A binder for this site had to solve a mixed chemical problem: covering greasy helical side chains and proline-rich loops while accommodating the charged residues scattered among them. The target was a VWFA domain-containing protein from Myxococcaceae, and the starting design was a 92-residue minibinder.

Target sequence: MRQDLKRLFTNAGVALACVTGLASGTALAAEEHILILLDRTGSMISTSTGGRSRMEIAKRRIESFVSAVPPPGTTYRYAFWTFAGTSYTPVYDFSDSASPAQIIAAANGVYASGNTPLAGSICSAIDSLLDFMPTDLNLKRLYLVTDGEENTTPSIDQCYGPWSAGTWPNLTAGSWQWKVRNKACTGIANAPGPCEFPPPYPPGLTLIADIDYLFTDNIPLHGEEAPNELFGERSLTAAPAGAAAVAELAFFQGLAQETGGRYQSITQQTPPTQAQPLPGDANLNGCVDVTDRSLVLSKYNQRVPAGDPADFNRNLVIDTGDYQTVLNNYGQGCSNPVPTRQ

Starting binder: MSDIAVYIAPEPDAIDVYIYLFYPDGSTKEYSFSLSPSATLSETIEKAIDRLESILEELDDEEVKKRIADPKKATARARPYGGGLLIVIRLH

Here is the predicted structure of the unmutated complex.
Amino acid sequence: MRQDLKRLFTNAGVALACVTGLASGTALAAEEHILILLDRTGSMISTSTGGRSRMEIAKRRIESFVSAVPPPGTTYRYAFWTFAGTSYTPVYDFSDSASPAQIIAAANGVYASGNTPLAGSICSAIDSLLDFMPTDLNLKRLYLVTDGEENTTPSIDQCYGPWSAGTWPNLTAGSWQWKVRNKACTGIANAPGPCEFPPPYPPGLTLIADIDYLFTDNIPLHGEEAPNELFGERSLTAAPAGAAAVAELAFFQGLAQETGGRYQSITQQTPPTQAQPLPGDANLNGCVDVTDRSLVLSKYNQRVPAGDPADFNRNLVIDTGDYQTVLNNYGQGCSNPVPTRQ
Amino acid sequence: MSDIAVYIAPEPDAIDVYIYLFYPDGSTKEYSFSLSPSATLSETIEKAIDRLESILEELDDEEVKKRIADPKKATARARPYGGGLLIVIRLH
């Protein structure tokens, strides 16, 4: 027992622990680590009325996302993963230092097929974020692009579980939704949260979940039309199809909001150039324009609660850095031309 | 039991150590003790291991003991957290 525990503590990075004297101060983050997690499951090829496929929409939104200019004093570092079948595929890890152009090229090469290991892929992505440069105070962001419907996370996975019988925020303990929420908030799938824990439990994570949910309000999920008939069965633990979609929307919206991230529902008829969640988008409408500048100015030099949409650099004050973030991203995600001035 | 968390929290007048056991059903067990603020990190880790060993022997769960003994069934990570150190052991 004791030698095995000593091995575990040594393997956890005892050398890392020897520098813990560095962890007693607070500092602004030097980097933001962004893992882009793209659903490439079979349902992502869906089109309903001659509109773009979910995959085409996802690729355009990723292109817009990685085109964002970092807040002053921050640099972005990207990882790009896809998921389908029973697992995820790391196309680029953080150590690869992939450029926005490399991510766009990789995303354009992605094909949709297979089942949806959603829970396992999210929880592994969170591990990758938390494990990369863990001794530095860095901001951690998951950008999830999915049409949902967890169905193939392996039973050995940390986030494996049935669908929750309860809806957000009342997730059933042991469900995959409950585990994913816990993982995002505490870094531990079976450690219950919200993201705010009273002492002595560890303080909340700096992990943020941004979610683009490809909403299917105009079309039944393809698993419900074709695979159910071909396979002759539906999940007995699943809510009815319409109620399941409402519950899944509420889960993704709740997860994004609880972590201080952005949520957006996107229809298949939505043009790929539709407004994106961007730095400088203070009113969360997906377009960085004069309204965002006015919002930042209206709060200028004010202290704000954690998670305020206008606090882009997360220093709890709306300041010049937030204003410059609007200017640096001005016109992004907008359908109309915007005057370009520095 | 799915996870063990050990949180080392330095305070002005003590070093507080918390040990959490997390279960798949959402239940938790919590243990704590304090050391002198002059205790070294090495001393604190040795005391945390002593306490965790005592807890696991008292629980007498043979499946947990097997997993801890197997490098493929137990993995651990450490990171800075809340001005202290968080060690998480995952049991597979």
């Amino acid at each position: 027992m004791r030698q095995d525990l000593k091995r575990l503590f040594t393997n956890a990075g005892v050398a890392l622990a020897c520098v813990t004297g560095l962890a007693s101060g607070t500092a602004l983050a030097a980097e933001e680590h962004i893992l882009i997690l793209l659903d490439r499951t079979g349902s992502m090829i869906s089109t309903s009325t001659g509109g773009r496929s979910r995959m085409e929409i996802a690729k355009r939104r990723i292109e817009s996302f990685v085109s964002a200019v970092p807040p002053p004093g921050t640099t972005y570092r990207y990882a790009f993963w896809t998921f389908a079948g029973t697992s995820y595929t790391p196309v680029y890890d953080f150590s690869d230092s992939a450029s926005p152009a490399q991510i766009i090229a990789a995303a354009n090469g992605v094909y949709a097929s297979g089942n949806t290991p959603l829970a396992g892929s999210i929880c592994s992505a969170i591990d990758s974020l938390l494990d990369f440069m863990p001794t530095d105070l860095n901001l951690k962001r998951l950008y999830l692009v999915t049409d949902g419907e967890e169905n193939t996370t392996p039973s050995i996975d940390q986030c494996y579980g049935p669908w929750s019988a309860g809806t957000w925020p009342n997730l059933t303990a042991g469900s995959w939704q409950w585990k994913v929420r816990n993982k995002a908030c505490t870094g531990i799938a079976n450690a219950p949260g919200p993201c705010e824990f009273p002492p002595p439990y560890p303080p909340g994570l700096t992990l943020i979940a941004d979610i683009d949910y490809l909403f299917t309000d105009n079309i039944p999920l393809h698993g419900e039309e074709a695979p159910n008939e071909l396979f002759g069965e539906r999940s007995l633990t699943a809510a009815p199809a319409g109620a399941a979609a409402v519950a899944e929307l509420a889960f993704f919206q709740g997860l994004a909001q609880e972590t201080g991230g952005r949520y957006q529902s996107i229809t298949q008829q939505t043009p790929p150039t539709q407004a994106q969640p961007l730095p400088g988008d203070a009113n969360l409408n997906g377009c960085v324009d004069v309204t965002d500048r006015s919002l930042v100015l209206s709060k200028y030099n004010q202290r704000v609660p954690a998670g305020d949409p206008a606090d882009f650099n997360r220093n709890l004050v709306i300041d010049t850095g937030d204003y410059q973030t609007v200017l640096n991203n001005y016109g992004q995600g907008c359908s109309n031309p915007v005057p370009t001035r520095q | 039991m799915s996870d063990i968390a050990v949180y080392i929290a330095p305070e002005p007048d003590a070093i507080d150590v918390y040990i959490y056991l997390f279960y798949p059903d959402g239940s938790t067990k919590e243990y704590s003790f304090s050391l002198s603020p002059s205790a070294t990190l090495s001393e604190t880790i040795e005391k945390a291991i002593d306490r965790l060993e005592s807890i696991l022997e008292e629980l007498d769960d043979e499946e947990v003991k097997k997993r801890i003994a197997d490098p493929k069934k137990a993995t651990a990570r450490a990171r800075p957290y809340g001005g202290g150190l968080l060690i998480v052991i995952r049991l597979h």

All structures and binding effects here were computed, with no experimental measurement behind them. Each candidate was compared with the parent sequence, the best design up to that point. Substitutions always refer to the binder and came in pairs, so an outcome belongs to both.

A5V with L56R was predicted to impair binding severely. On the first strand, V5 reached target F197, whereas alanine had only grazed target I188. But L56, in the first helix, had rested against target M1 and L5, and arginine found no stable partner. Putting a charge beside that greasy patch was a plausible cost.

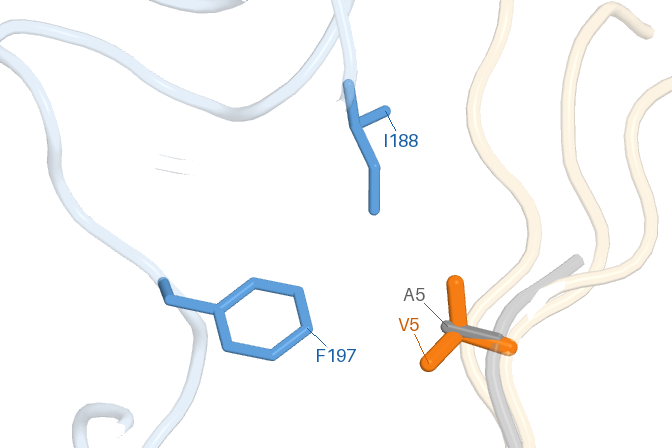
A5V near target I188 and F197, with the old side chain gray, the new one orange and target residues blue. Only one of the repeated predictions is pictured each time, with dashes for its possible hydrogen bonds; the text goes by what most predictions agree on, which may be fewer bonds.

D50Y and I87W were predicted to be tolerated, without net gain. Helix residue 50 traded a salt bridge with target R2 for ring contact, while binder E53 picked up a bridge to that arginine. On the fifth strand, W87 preserved isoleucine's contact with target F9 and added a backbone hydrogen bond. The parent stayed.

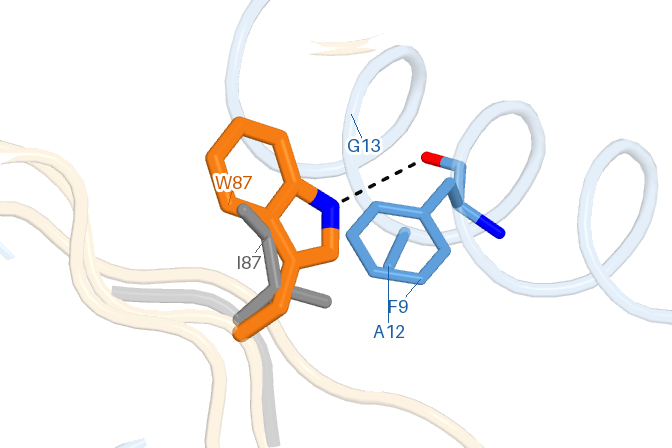
I87W beside target F9, A12 and G13.

Pairing S54E with R90S was predicted to be very damaging. Helix position 54 had no lasting target contact in either form. R90, on the fifth strand, had formed a salt bridge with target D127 and a hydrogen bond to Q158. Short, neutral serine lost both, the likelier cause.

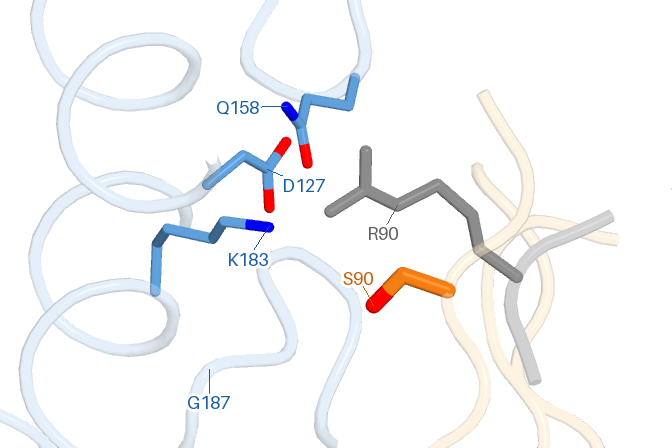
R90S with target D127, Q158, K183 and G187.

Y20F plus A76V left predicted binding about level. Without its hydroxyl, the second-strand ring left target Y201 and merely brushed F197, while V76 on the fourth strand maintained alanine's contact with target L8. The binder also shifted position, blurring the individual effects, and neither substitution was kept.

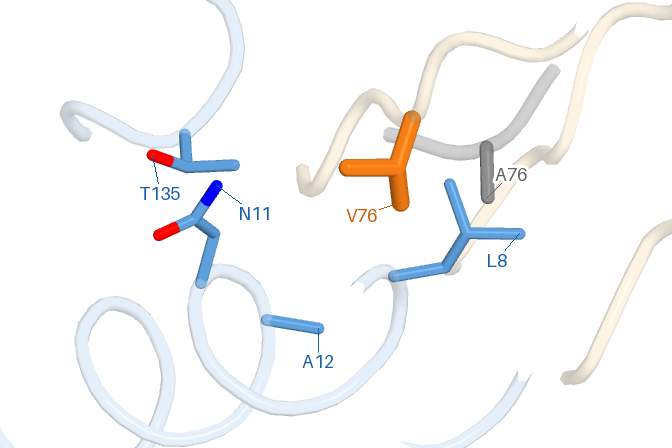
A76V among target L8, N11, A12 and T135.

The candidate carrying S2H and R90Q was predicted to bind far more poorly. Near the binder's N-terminus, histidine gave up serine's hydrogen bond to target N190 and lay against Q158. Q90 hydrogen-bonded to target D127 and Q158 but could not form a salt bridge, suggesting that polarity might not replace charge here.

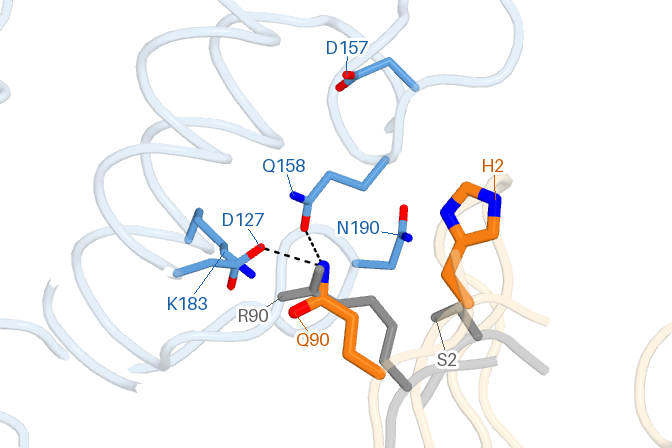
R90Q and S2H with target D127, D157, Q158, K183 and N190.

A5R together with R79F was predicted to impair binding greatly. Both strand positions had been peripheral, with A5 skimming target I188 and R79 skimming P134, T186 and L205. The new complex could not be modelled reliably, so its contacts offered no explanation.

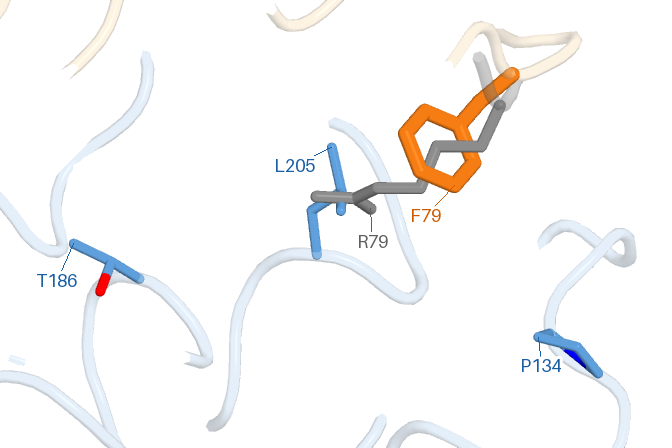
R79F near target P134, T186 and L205.

D25E and K65R were predicted to make little difference. Loop residue 25 remained at the fringe of target A173, and R65 in the second helix leaned on target M1 as lysine had. Both substitutions conserved charge and contacts, and the parent was retained.

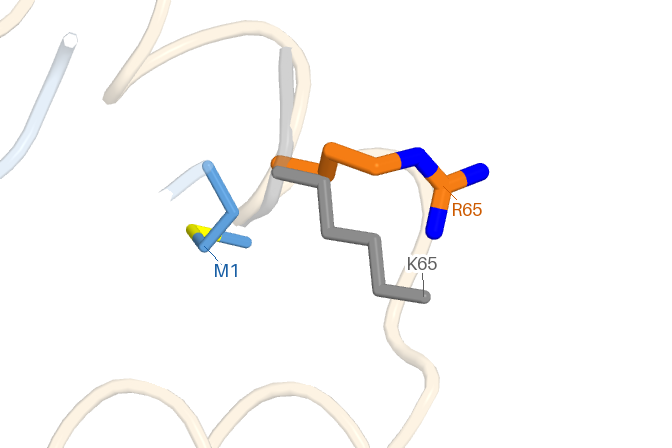
K65R next to target M1.

F22Y with I45V was predicted to be tolerated, though no better than the parent. On the second strand, Y22 kept phenylalanine's contacts with target I188, N190 and A191 and added F197. The smaller V45, in the first helix, still met target F9 and also touched V14. Both sites apparently accepted a close chemical relative, but neither substitution advanced.

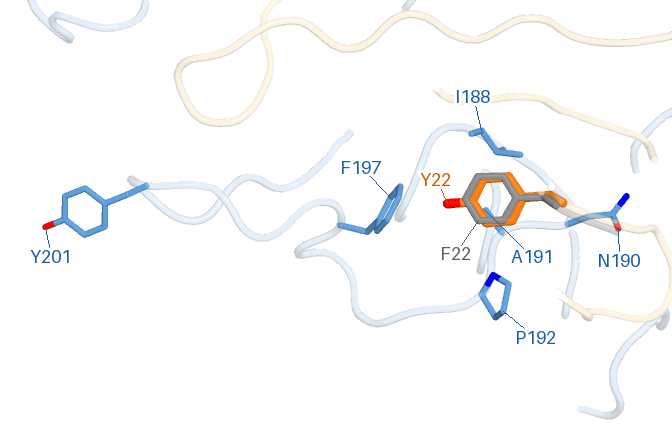
F22Y with target I188, N190, A191, P192, F197 and Y201.

D25F and E53Y were predicted to improve binding. Where aspartate had hardly reached target A173, F25 settled against G174, whose lack of a side chain can let a ring approach the backbone. In the first helix, Y53 retained contact with target M1 and R2 despite losing glutamate's hydrogen bond to the R2 backbone, and binder E57 now met M1 too. Exchanging acids for aromatics may have covered these surfaces better. This candidate became the parent sequence.

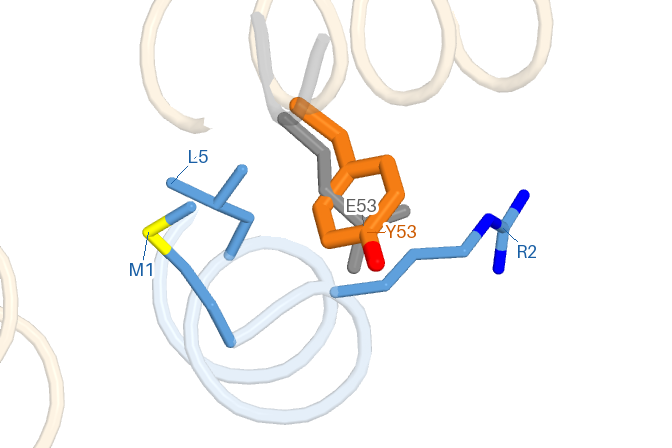
E53Y beside target M1, R2 and L5.

L56R combined with Y81F was predicted to be highly damaging. Arginine again surrendered leucine's hold on target M1 and L5, only grazing M1. Loop residue Y81 had contacted target P203 and G204 and hydrogen-bonded to the G204 backbone, whereas phenylalanine, lacking the hydroxyl, held no contact. Either loss could have mattered.

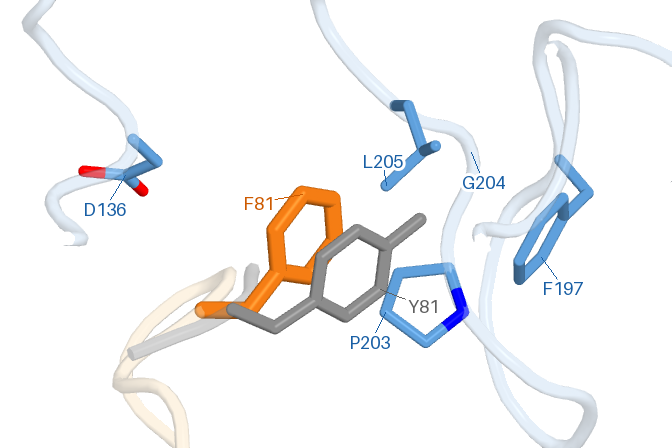
Y81F with target D136, F197, P203, G204 and L205.

E57D and R90Y were predicted to impair binding sharply. The shorter D57 largely withdrew from target M1. Y90 hovered near target D127 and Q158 without arginine's salt bridge or hydrogen bond. Like serine and glutamine, tyrosine removed a repulsion from target K183, yet that relief evidently did not rescue the candidate.

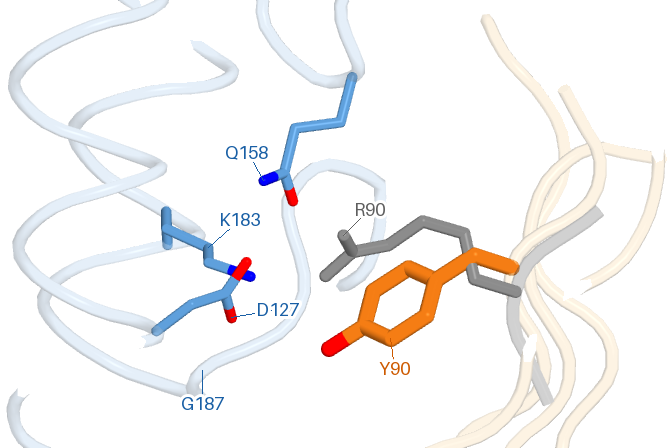
R90Y near target D127, Q158, K183 and G187.

For Y53I with R77E, the predicted damage was large. I53 still touched target M1 and R2 and added L5, although neighboring binder residues lost contacts there. On the fourth strand, R77 had formed a salt bridge with target D131, and glutamate put a negative charge beside that acid. Turning attraction into repulsion was the more evident liability.

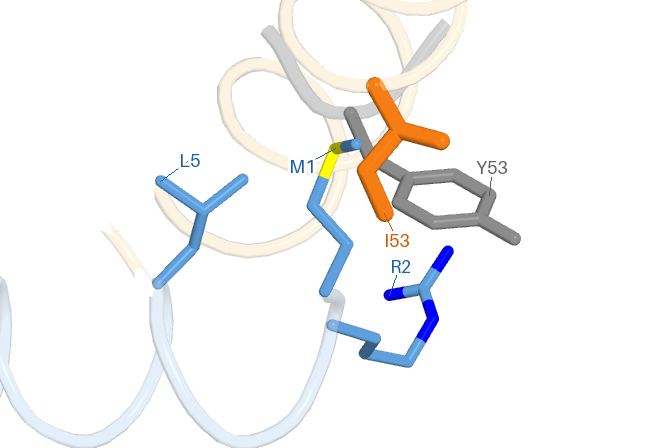
Y53I with target M1, R2 and L5.

E46Y plus E57P was predicted to weaken binding considerably. In the first helix, E46 had bridged to target R2 and K6, while tyrosine simply lay against K6. P57 lost the contact with target M1 and, having no backbone amide hydrogen, may also have disturbed the helix.

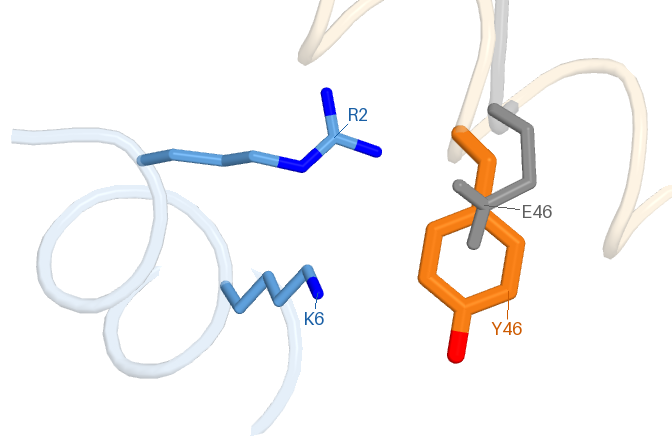
E46Y beside target R2 and K6.

I45F and A69D were predicted to impair binding. The bulkier F45 met target F9, as isoleucine had. In the second helix, A69 had sat at the edge of target D4 and R7, and aspartate pressed against D4. Repulsion between the acids was a reasonable suspect, though the larger ring could have contributed.

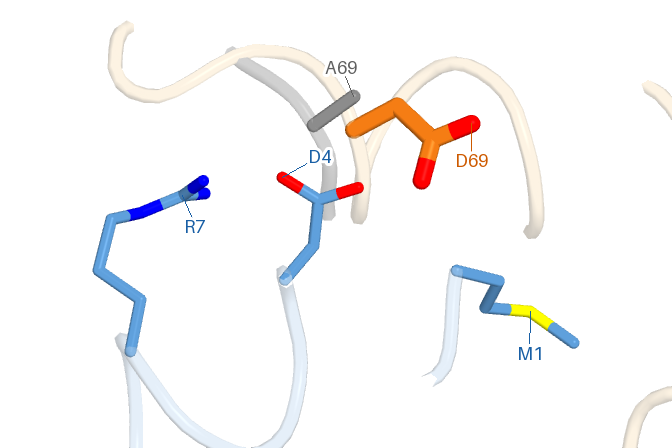
A69D near target M1, D4 and R7.

R79S with L85A was predicted to be advantageous. On the fourth strand, serine replaced arginine's contact against target P134 with a hydrogen bond to its backbone. On the fifth, A85 met target A17 and C18, where leucine had met L16. Binder I8 and P10 also gained contacts with target C18 and L22, respectively, suggesting that smaller side chains let this region settle against the sheet. Both substitutions entered the parent sequence.

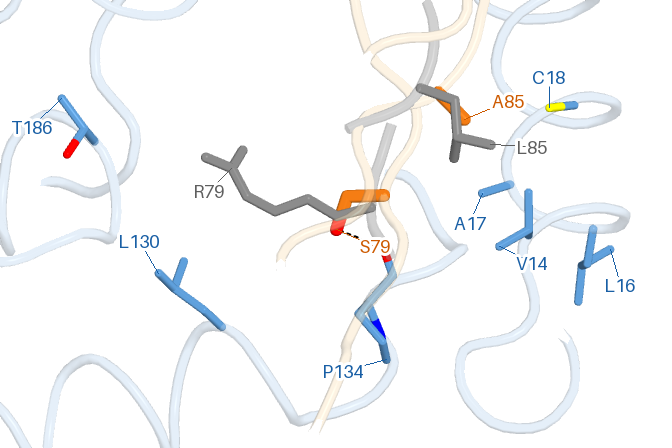
R79S and L85A with target V14, L16, A17, C18, L130, P134 and T186.

S2N and L56A were predicted to be severely damaging. N2 touched target N190 without serine's hydrogen bond, and A56 lost target M1 and L5. The binder shifted, and its recent contacts with target C18 and L22 disappeared. Alanine added no charge, so lost hydrophobic contact was the explanation that fitted both it and arginine at position 56.

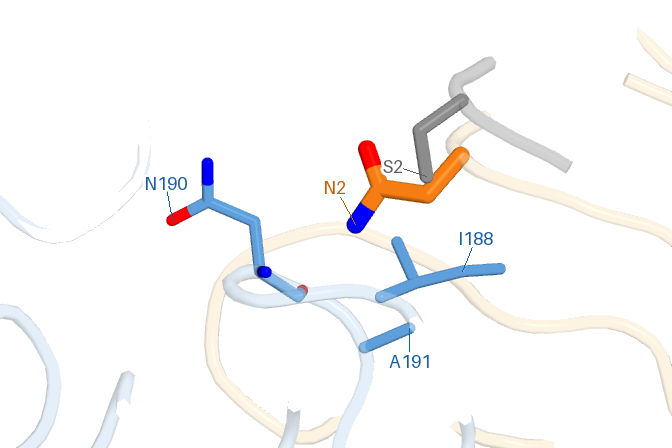
S2N beside target I188, N190 and A191.

The best design overall carried D25F, E53Y, R79S and L85A. It was predicted to bind far better than the start, with a confidently modelled interface.

Final binder: MSDIAVYIAPEPDAIDVYIYLFYPFGSTKEYSFSLSPSATLSETIEKAIDRLYSILEELDDEEVKKRIADPKKATARASPYGGGALIVIRLH

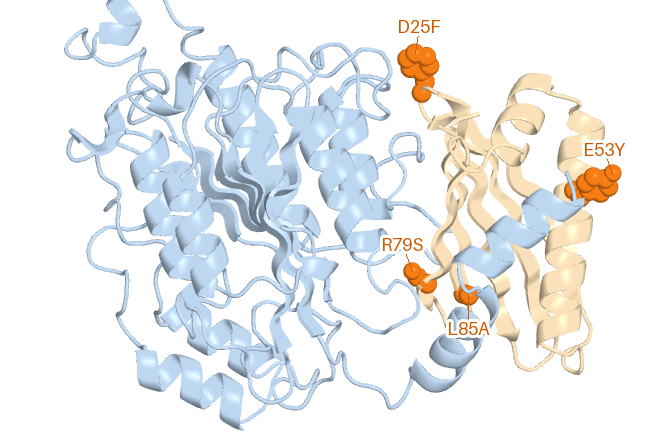
The final complex, with the target pale blue, the binder pale orange and side chains differing from the start as orange spheres.

Taken together, the predictions favored hydrophobic cover for the target's N-terminal region: leucine at binder position 56 against M1 and L5, tyrosine at 53 against M1 and R2, and aliphatic residues such as I49 and L52 around F9. They also favored aromatics at 22 and 25, facing the target's loops around I188 and G174, and the small pair S79 and A85 near target P134 and C18.

Around these surfaces, the models preferred complementary charges, with E46 facing target R2 and K6, R77 facing D127 and D131, and R90 facing D127. Serine at position 2, hydrogen-bonded to target N190, and tyrosine at 81 also appeared worth keeping. With the caveat that no substitution was tested alone, the predictions argued against shrinking or charging L56, neutralizing R90 or E46, placing proline in the first helix, and setting acids opposite target D4 or D131.